The site on this gamma-glutamylcyclotransferase family protein from Synechococcaceae posed a problem of mixed chemistry. It was built largely from loops, with phenylalanine, leucine and proline side chains lying among arginines and glutamines. A binder had to cover the greasy parts while leaving their charged and polar neighbours with either water or a suitable partner.

The target sequence was: MFVYGSLKRGERFHHQLAGATFEGTAELQGLELYDLGPFPMAIANAQAETPVNGELYRLNAQQLQALDHFEGAPRLYQRTLHVLADCREAWVYLGTRQQVRFVRAIPSGCWRGSDRHQPAAREGQGNGQT

The starting binder, an antibody Fv, was: VH: QVQLQESGPGLVKPSETLSLTCTVSGFSVSDFNLHWVRQAPGKGLEWLGVIEDDGTTTYNTPFTSRLTISVDTSKNQFSLKLSSVTAADTAVYYCAREEAFVILHWGQGTLVTVSS VL: EIVLTQSPDFQSVTPKEKVTITCRASQSVRYFLHWYQQKPDQSPKLLIKYVEALMSGIPSRFSGSGSGTDFTLTINSLEAEDAATYYCQQNHSSIYTFGQGTKLEIK

In silico complex, binder last:
């Protein structure tokens, strides 16, 4: 599982990954990142030039099911399979372009919850990722 | 400027169909998720349903048999029809537009009274 | 269906007091919880989206907090113009719901 938002270490909902094995930081190509305020949403875009930064976790099937329920999949986020630069496969929770219409992009590809102290209208509520 | 305006009869007889139109400006009805919400006098807000940009509708459970939400792209309007009305359907009706999963832009509301 | 229960239903308050309104969801809505203000004879106005994100033009005396099932709207140092009915609303479910409302009046 590749996570890029509120599930990352030090973020509000990281406890949802309790018992999962942390396998390091990573970057994913082919994604655009958007700032919905207290959380981000990524969408697929094969032409995206900047990678999205995040973290990798190993989950069993039960942990994956619980995370689908937590993320409101498939209605809110859809879980999709992506290939990393090192050819490993990872699940990622993605939205759609319709869902991020008129939402501010995070061109850096890095979301951090701590950036919520900044006014959303000027910078978005984008948060850096590790 | 994003604007929404409800219109329709202010008085509807019991057992008939309540029909309202929302006329919008500053955007196309085919590009957004569009909602109807109502408020009985002195009561709270009640979500009725949504029509998505792909035409998919979702209705609040009590209304699934009586409610129709539709769009007319040529007039840039969307509408509500509520069949078999009773006095309990007397309310102010709002049309609204969603933005980034949040109902943000509201019409002024129109009162519909169900009375003989 | 996700039921949102607000507390209190009604509160009469003195200007400059701190006001706290709670919203409890019957099941988790994560951060898909929003707060609306409605003044008499007006359309609802979005104050706070996604639990705590203050909308542009809303005074900083308004704040939101919570997660999952328990949420709070706080008005720090109430002003006379804040007399209104306040609603929480969730859209984690495909069927959107509002809380029953909290009416604030000024003494």
């Amino acid at each position: 599982m590749f996570v890029y938002g509120s599930l990352k270490r030090g973020e509000r909902f990281h406890h949802q990954l309790a018992g999962a094995t942390f396998e390091g930081t990573a970057e994913l190509q082919g994604l655009e990142l958007y700032d919905l305020g207290p959380f981000p949403m990524a969408i697929a875009n094969a032409q995206a030039e900047t990678p999205v930064n995040g973290e990798l976790y190993r989950l069993n099937a039960q942990q994956l099911q619980a995370l689908d329920h937590f993320e409101g999949a498939p209605r809110l986020y859809q879980r999709t399979l992506h290939v990393l630069a090192d050819c490993r496969e990872a699940w990622v929770y993605l939205g759609t372009r319709q869902q991020v219409r008129f939402v501010r992009a995070i061109p850096s590809g890095c979301w951090r919850g701590s950036d919520r102290h900044q006014p959303a209208a000027r910078e978005g509520q984008g948060n850096g990722q590790t | 400027q994003v604007q929404l305006q409800e219109s329709g009869p202010g008085l509807v007889k019991p057992s008939e169909t309540l029909s309202l139109t929302c006329t919008v400006s500053g955007f196309s009805v085919s590009d957004f998720n569009l909602h109807w919400v109502r408020q009985a006098p002195g009561k709270g807000l009640e979500w009725l349903g949504v029509i998505e940009d792909d035409g998919t509708t979702t209705y609040n459970t009590p209304f699934t048999s009586r409610l129709t939400i539709s769009v007319d792209t040529s007039k840039n309007q969307f509408s509500l029809k509520l069949s078999s009305v009773t006095a309990a359907d007397t309310a102010v009706y709002y049309c609204a537009r969603e933005e980034a999963f949040v109902i943000l832009h509201w019409g002024q509301g129109t009162l519909v009274t169900v009375s003989s | 269906e996700i039921v949102l229960t607000q507390s209190p239903d009604f509160q009469s308050v003195t200007p400059k007091e701190k006001v706290t309104i709670t919203c409890r969801a019957s099941q988790s809505v994560r951060y898909f919880l929003h707060w609306y203000q409605q003044k008499p004879d007006q359309s609802p106005k979005l104050l706070i989206k996604y639990v705590e994100a203050l909308m542009s033009g809303i005074p900083s005396r308004f704040s939101g907090s919570g997660s999952g099932t328990d949420f709070t709207l706080t008005i720090n140092s109430l002003e006379a113009e804040d007399a209104a009915t306040y609603y929480c609303q969730q859209n984690h479910s495909s069927i959107y719901t509002f809380g029953q409302g909290t009416k604030l009046e000024i003494k």

Every structure here was predicted, and every effect was judged by a score for the modelled interface, so nothing was measured. Binder residues are labelled heavy or light and numbered sequentially along each chain, not by an antibody convention.

In the starting model the light chain did most of the touching. Light Tyr31, Phe32 and Tyr50 gathered around target Phe39, light Glu52 paired with target Arg12 and Arg116, and the backbone of CDR-L3 hydrogen-bonded to target Arg75. The heavy chain met target Gln99, Arg101 and Phe102. Each mutant was built on the best design so far and compared with it.

The first change, heavy p.Phe101Leu in CDR-H3, was expected to enhance affinity. The phenylalanine had rested against target Gln99, and the leucine kept that contact while also reaching target Leu76. A smaller, branched hydrocarbon probably fitted between the two better than a flat ring. Light Tyr31 also gained contacts with target Ser6, Arg12 and Pro38, so some of the benefit may have come from closer seating elsewhere. The leucine was carried forward.

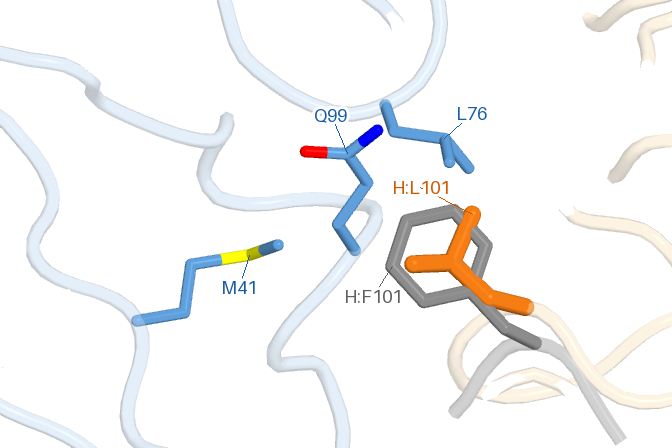
Heavy p.Phe101Leu is shown with the old side chain in gray, the new one in orange, and target Met41, Leu76 and Gln99 in blue. The close-ups each come from a single predicted structure, whose polar contacts are dashed; some don't hold up in repeat predictions, and the text doesn't count them.

Heavy p.Asp31Tyr, in CDR-H1, was predicted to be harmless but no help. Aspartate and tyrosine alike only grazed target Gln98 and Arg101, and light Tyr31 lost its contact with target Ser6. The position seemed too peripheral for either a negative charge or a ring to make much use of the nearby arginine, and the aspartate stayed.

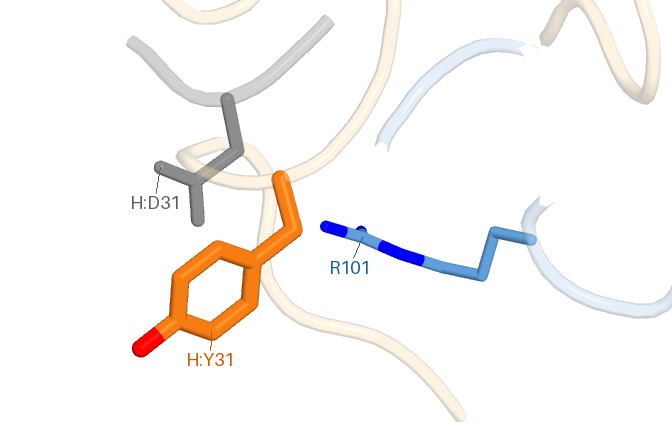
Heavy p.Asp31Tyr is shown beside target Arg101.

The mutant light p.Ser94Glu, in CDR-L3, was level by the score with the best design so far. The serine had made only glancing contact with target Arg75, and the glutamate did the same, forming no salt bridge. Opposite charges generally gain little from mere proximity when water screens them. The change was not kept.

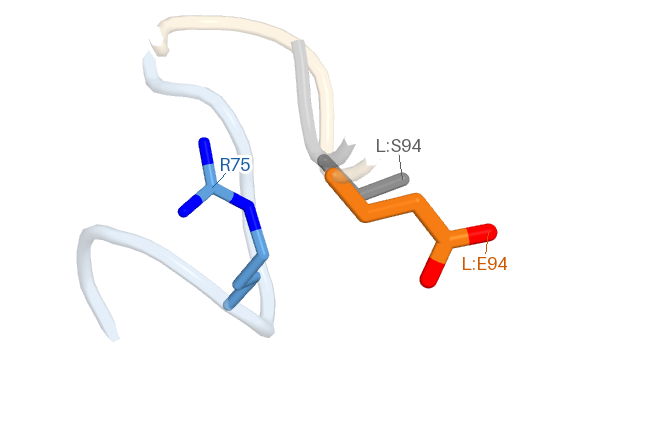
Light p.Ser94Glu is drawn with target Arg75.

In CDR-L1, light p.Gln27Thr was expected to leave affinity about where it was. The glutamine had brushed target His69, whereas the shorter threonine had no consistent contact with the target. So faint a touch was apparently worth little, and the design kept its glutamine.

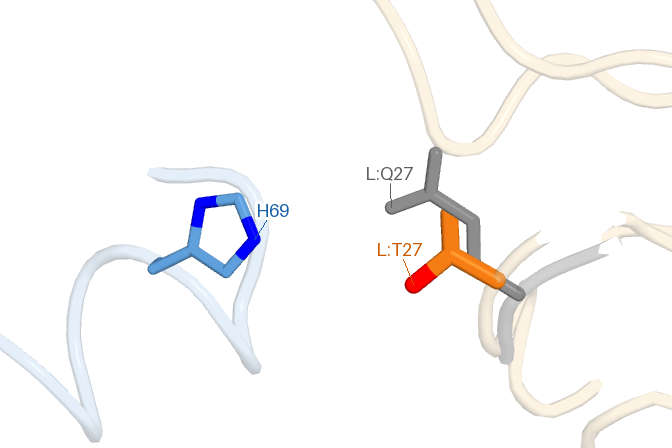
Light p.Gln27Thr appears with target His69.

Light p.Arg30Asn, in the same loop, was expected to give a much stronger binder. The arginine had lain against target Phe70 and Glu71, forming a salt bridge with the latter. The asparagine gave up Glu71, stayed against Phe70 and hydrogen-bonded to its backbone. The arginine had made such a backbone bond in the starting model, but no longer did in the best design so far. A short amide has less flexibility to lose than arginine and no charge to strip of water, which may explain why it outweighed a salt bridge. This mutant became the best design so far.

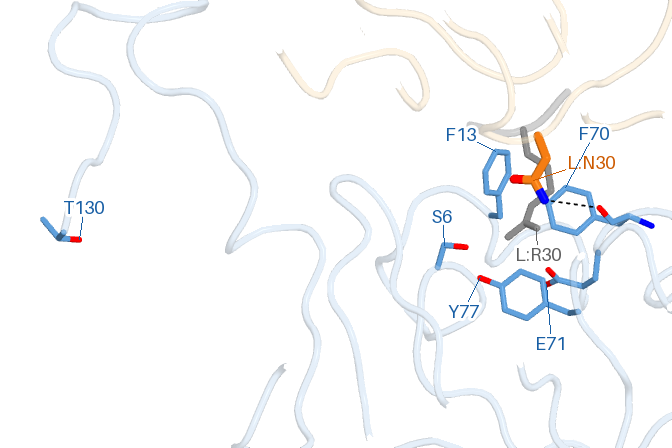
Light p.Arg30Asn is shown among target residues including Phe13, Phe70 and Glu71.

Back in CDR-H3, heavy p.Glu99Trp was far inferior by the score. The tryptophan leaned on target Phe102 as the glutamate had, but the binder shifted on the target and heavy Leu101 lost touch with target Leu76. The bulky indole probably could not be housed without disturbing the fit around it, and the change was dropped.

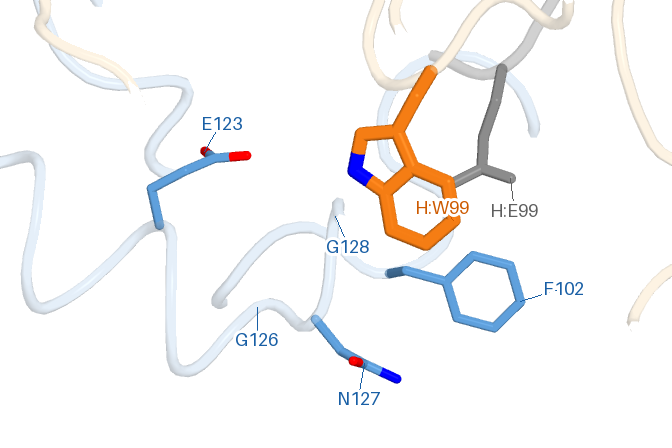
Heavy p.Glu99Trp is drawn with target Phe102, Glu123, Gly126, Asn127 and Gly128.

Heavy p.Leu101Pro was predicted to be very harmful. The leucine had spanned target Leu76 and Gln99, but with proline the binder could not be placed reliably, leaving no new contacts to read. Proline restricts the backbone, removes its amide hydrogen and has little reach, any of which could have upset CDR-H3. The leucine remained.

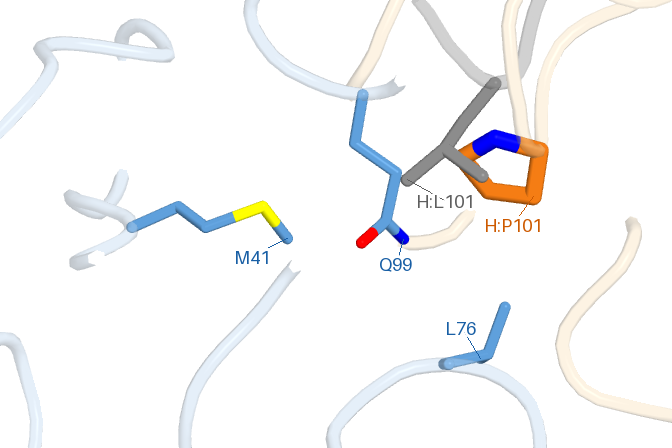
Heavy p.Leu101Pro appears with target Met41, Leu76 and Gln99.

Heavy p.Glu99Asp was predicted to be neutral. Shortening the acid by one methylene reduced its packing against target Phe102 to a marginal touch. Set beside the tryptophan mutant, this suggested that close contact with that ring mattered less than avoiding bulk. The glutamate was retained.

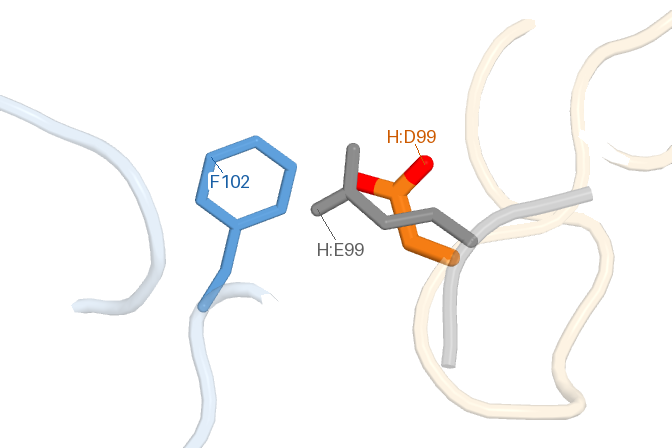
Heavy p.Glu99Asp is shown beside target Phe102.

Light p.Tyr50Met, in CDR-L2, was expected to reduce affinity. The tyrosine had covered target Leu36, Pro38 and Phe39, and the methionine held on to Pro38 and Phe39 but missed Leu36. Farther away, heavy Leu101 parted from target Leu76 and light Tyr31 from target Ser6. A broad, rigid ring seemed to seat the binder on this hydrophobic patch better than a narrow, flexible chain, and the tyrosine stayed.

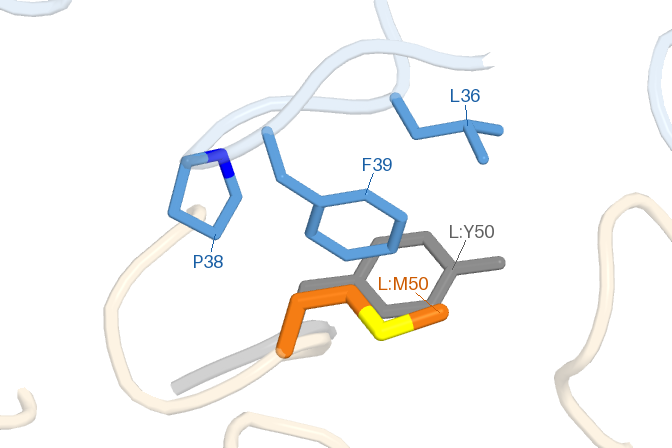
Light p.Tyr50Met is drawn with target Leu36, Pro38 and Phe39.

The mutant heavy p.Leu101Gln was expected to be a weaker binder. The glutamine still lay against target Gln99 and added a hydrogen bond to it, while light Ser67 regained a contact with target Phe13 seen in the starting model. The packing against target Leu76 was lost, however. A hydrogen bond that must compete with water was probably poor payment for that hydrophobic contact, and the mutant was set aside.

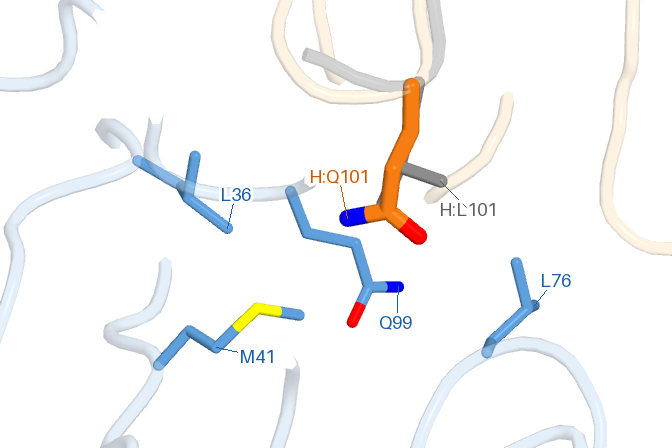
Heavy p.Leu101Gln is shown with target Leu36, Met41, Leu76 and Gln99.

In CDR-L3, light p.Asn91Trp was expected to reduce affinity sharply. The asparagine had hydrogen-bonded to target Arg75 through its own backbone, and the mutant gave no trustworthy arrangement of the complex to compare with it. Tryptophan offers the same backbone atoms, so crowding by its side chain was a plausible cause, though no contacts could confirm it. The change was discarded.

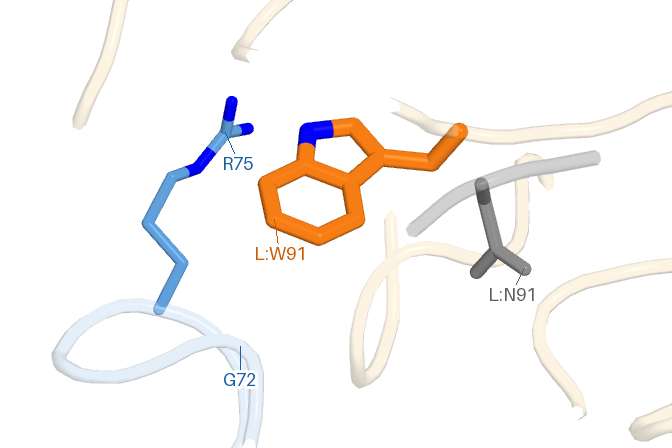
Light p.Asn91Trp appears with target Gly72 and Arg75.

By the score, heavy p.Leu101Asn was greatly inferior to the best design so far. The asparagine touched target Gln99 but not Leu76, and the binder moved from its previous position. Although close to leucine in shape, asparagine is polar, and it lacked even the hydrogen bond that the longer glutamine had made. That may explain the larger loss, and leucine again stayed.

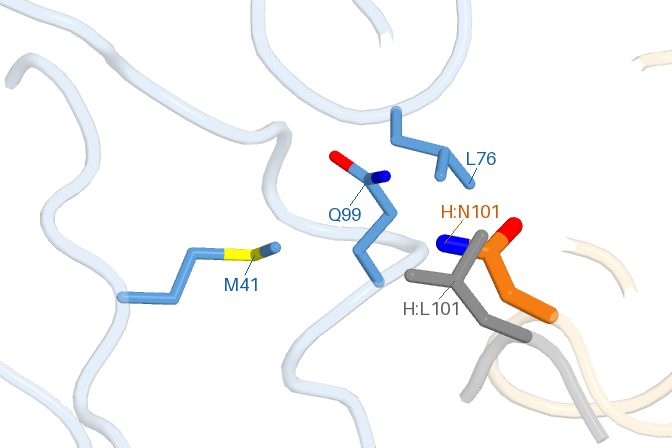
Heavy p.Leu101Asn is drawn with target Met41, Leu76 and Gln99.

Light p.Val51Ile, in CDR-L2, was predicted to be helpful. The valine had made no lasting contact with the target, and the isoleucine only just reached target Arg12, which hardly explained the gain. Nearby, though, light Ala53 now lay against target Pro38. The extra carbon may have adjusted how the loop sat, with light Tyr50 and Glu52 already engaged on either side. The isoleucine was carried forward.

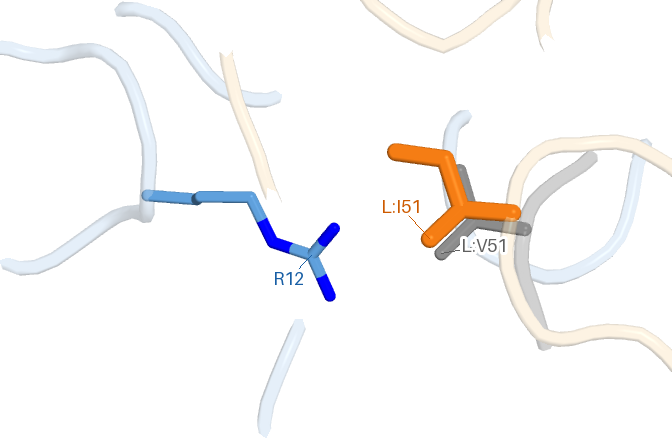
Light p.Val51Ile is shown beside target Arg12.

Light p.Asn91Gly was neither superior nor inferior by the score. Glycine made the same backbone hydrogen bond to target Arg75 as asparagine. Together with the tryptophan mutant, this implied that the position needed no side chain but had limited room for a large one. With nothing gained, the asparagine was kept.

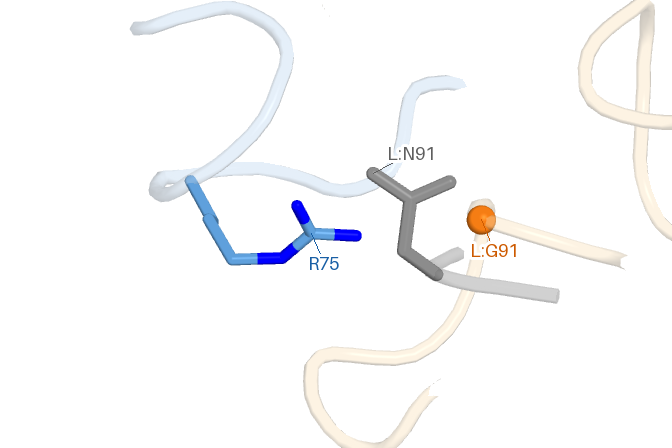
Light p.Asn91Gly is drawn with target Arg75.

The best design overall carried heavy p.Phe101Leu + light p.Arg30Asn + light p.Val51Ile, and it was expected to be a much stronger binder than the start, with a confidently predicted interface.

Its sequence was: VH: QVQLQESGPGLVKPSETLSLTCTVSGFSVSDFNLHWVRQAPGKGLEWLGVIEDDGTTTYNTPFTSRLTISVDTSKNQFSLKLSSVTAADTAVYYCAREEALVILHWGQGTLVTVSS VL: EIVLTQSPDFQSVTPKEKVTITCRASQSVNYFLHWYQQKPDQSPKLLIKYIEALMSGIPSRFSGSGSGTDFTLTINSLEAEDAATYYCQQNHSSIYTFGQGTKLEIK

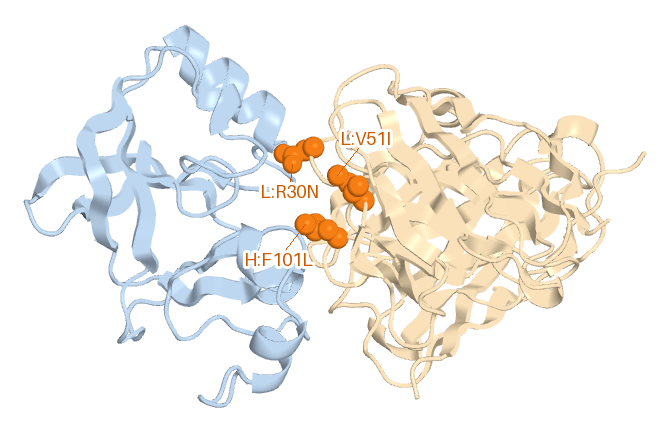
The whole final complex is shown with the target in pale blue, the binder in pale orange, and the side chains that differ from the start as orange spheres.

Taken together, the predictions favored a binder whose light chain laid aromatic rings over the target's hydrophobic loops. Light Tyr31, Phe32 and Tyr50 surrounded target Phe39, and at light 50, the only one of these varied, the ring did better than methionine. Beside it, isoleucine was preferred to valine at light 51, while light Glu52 supplied salt bridges to target Arg12 and Arg116 whose worth went untested. Light 30 did best with a short, neutral amide bonded to the backbone of target Phe70, and light 91 to 93 held target Arg75 through their main chain. Heavy 101 favored leucine, a medium-sized hydrophobic side chain that reached both target Leu76 and Gln99.

The predictions argued against proline or polar amides at heavy 101, and against tryptophan at heavy 99 or light 91, where smaller residues were tolerated. They offered no reward for the changes tried at the rim, at heavy 31, light 27 and light 94. On this surface, the modelled affinity appeared to depend more on side chains that fitted their place than on added bulk or charge.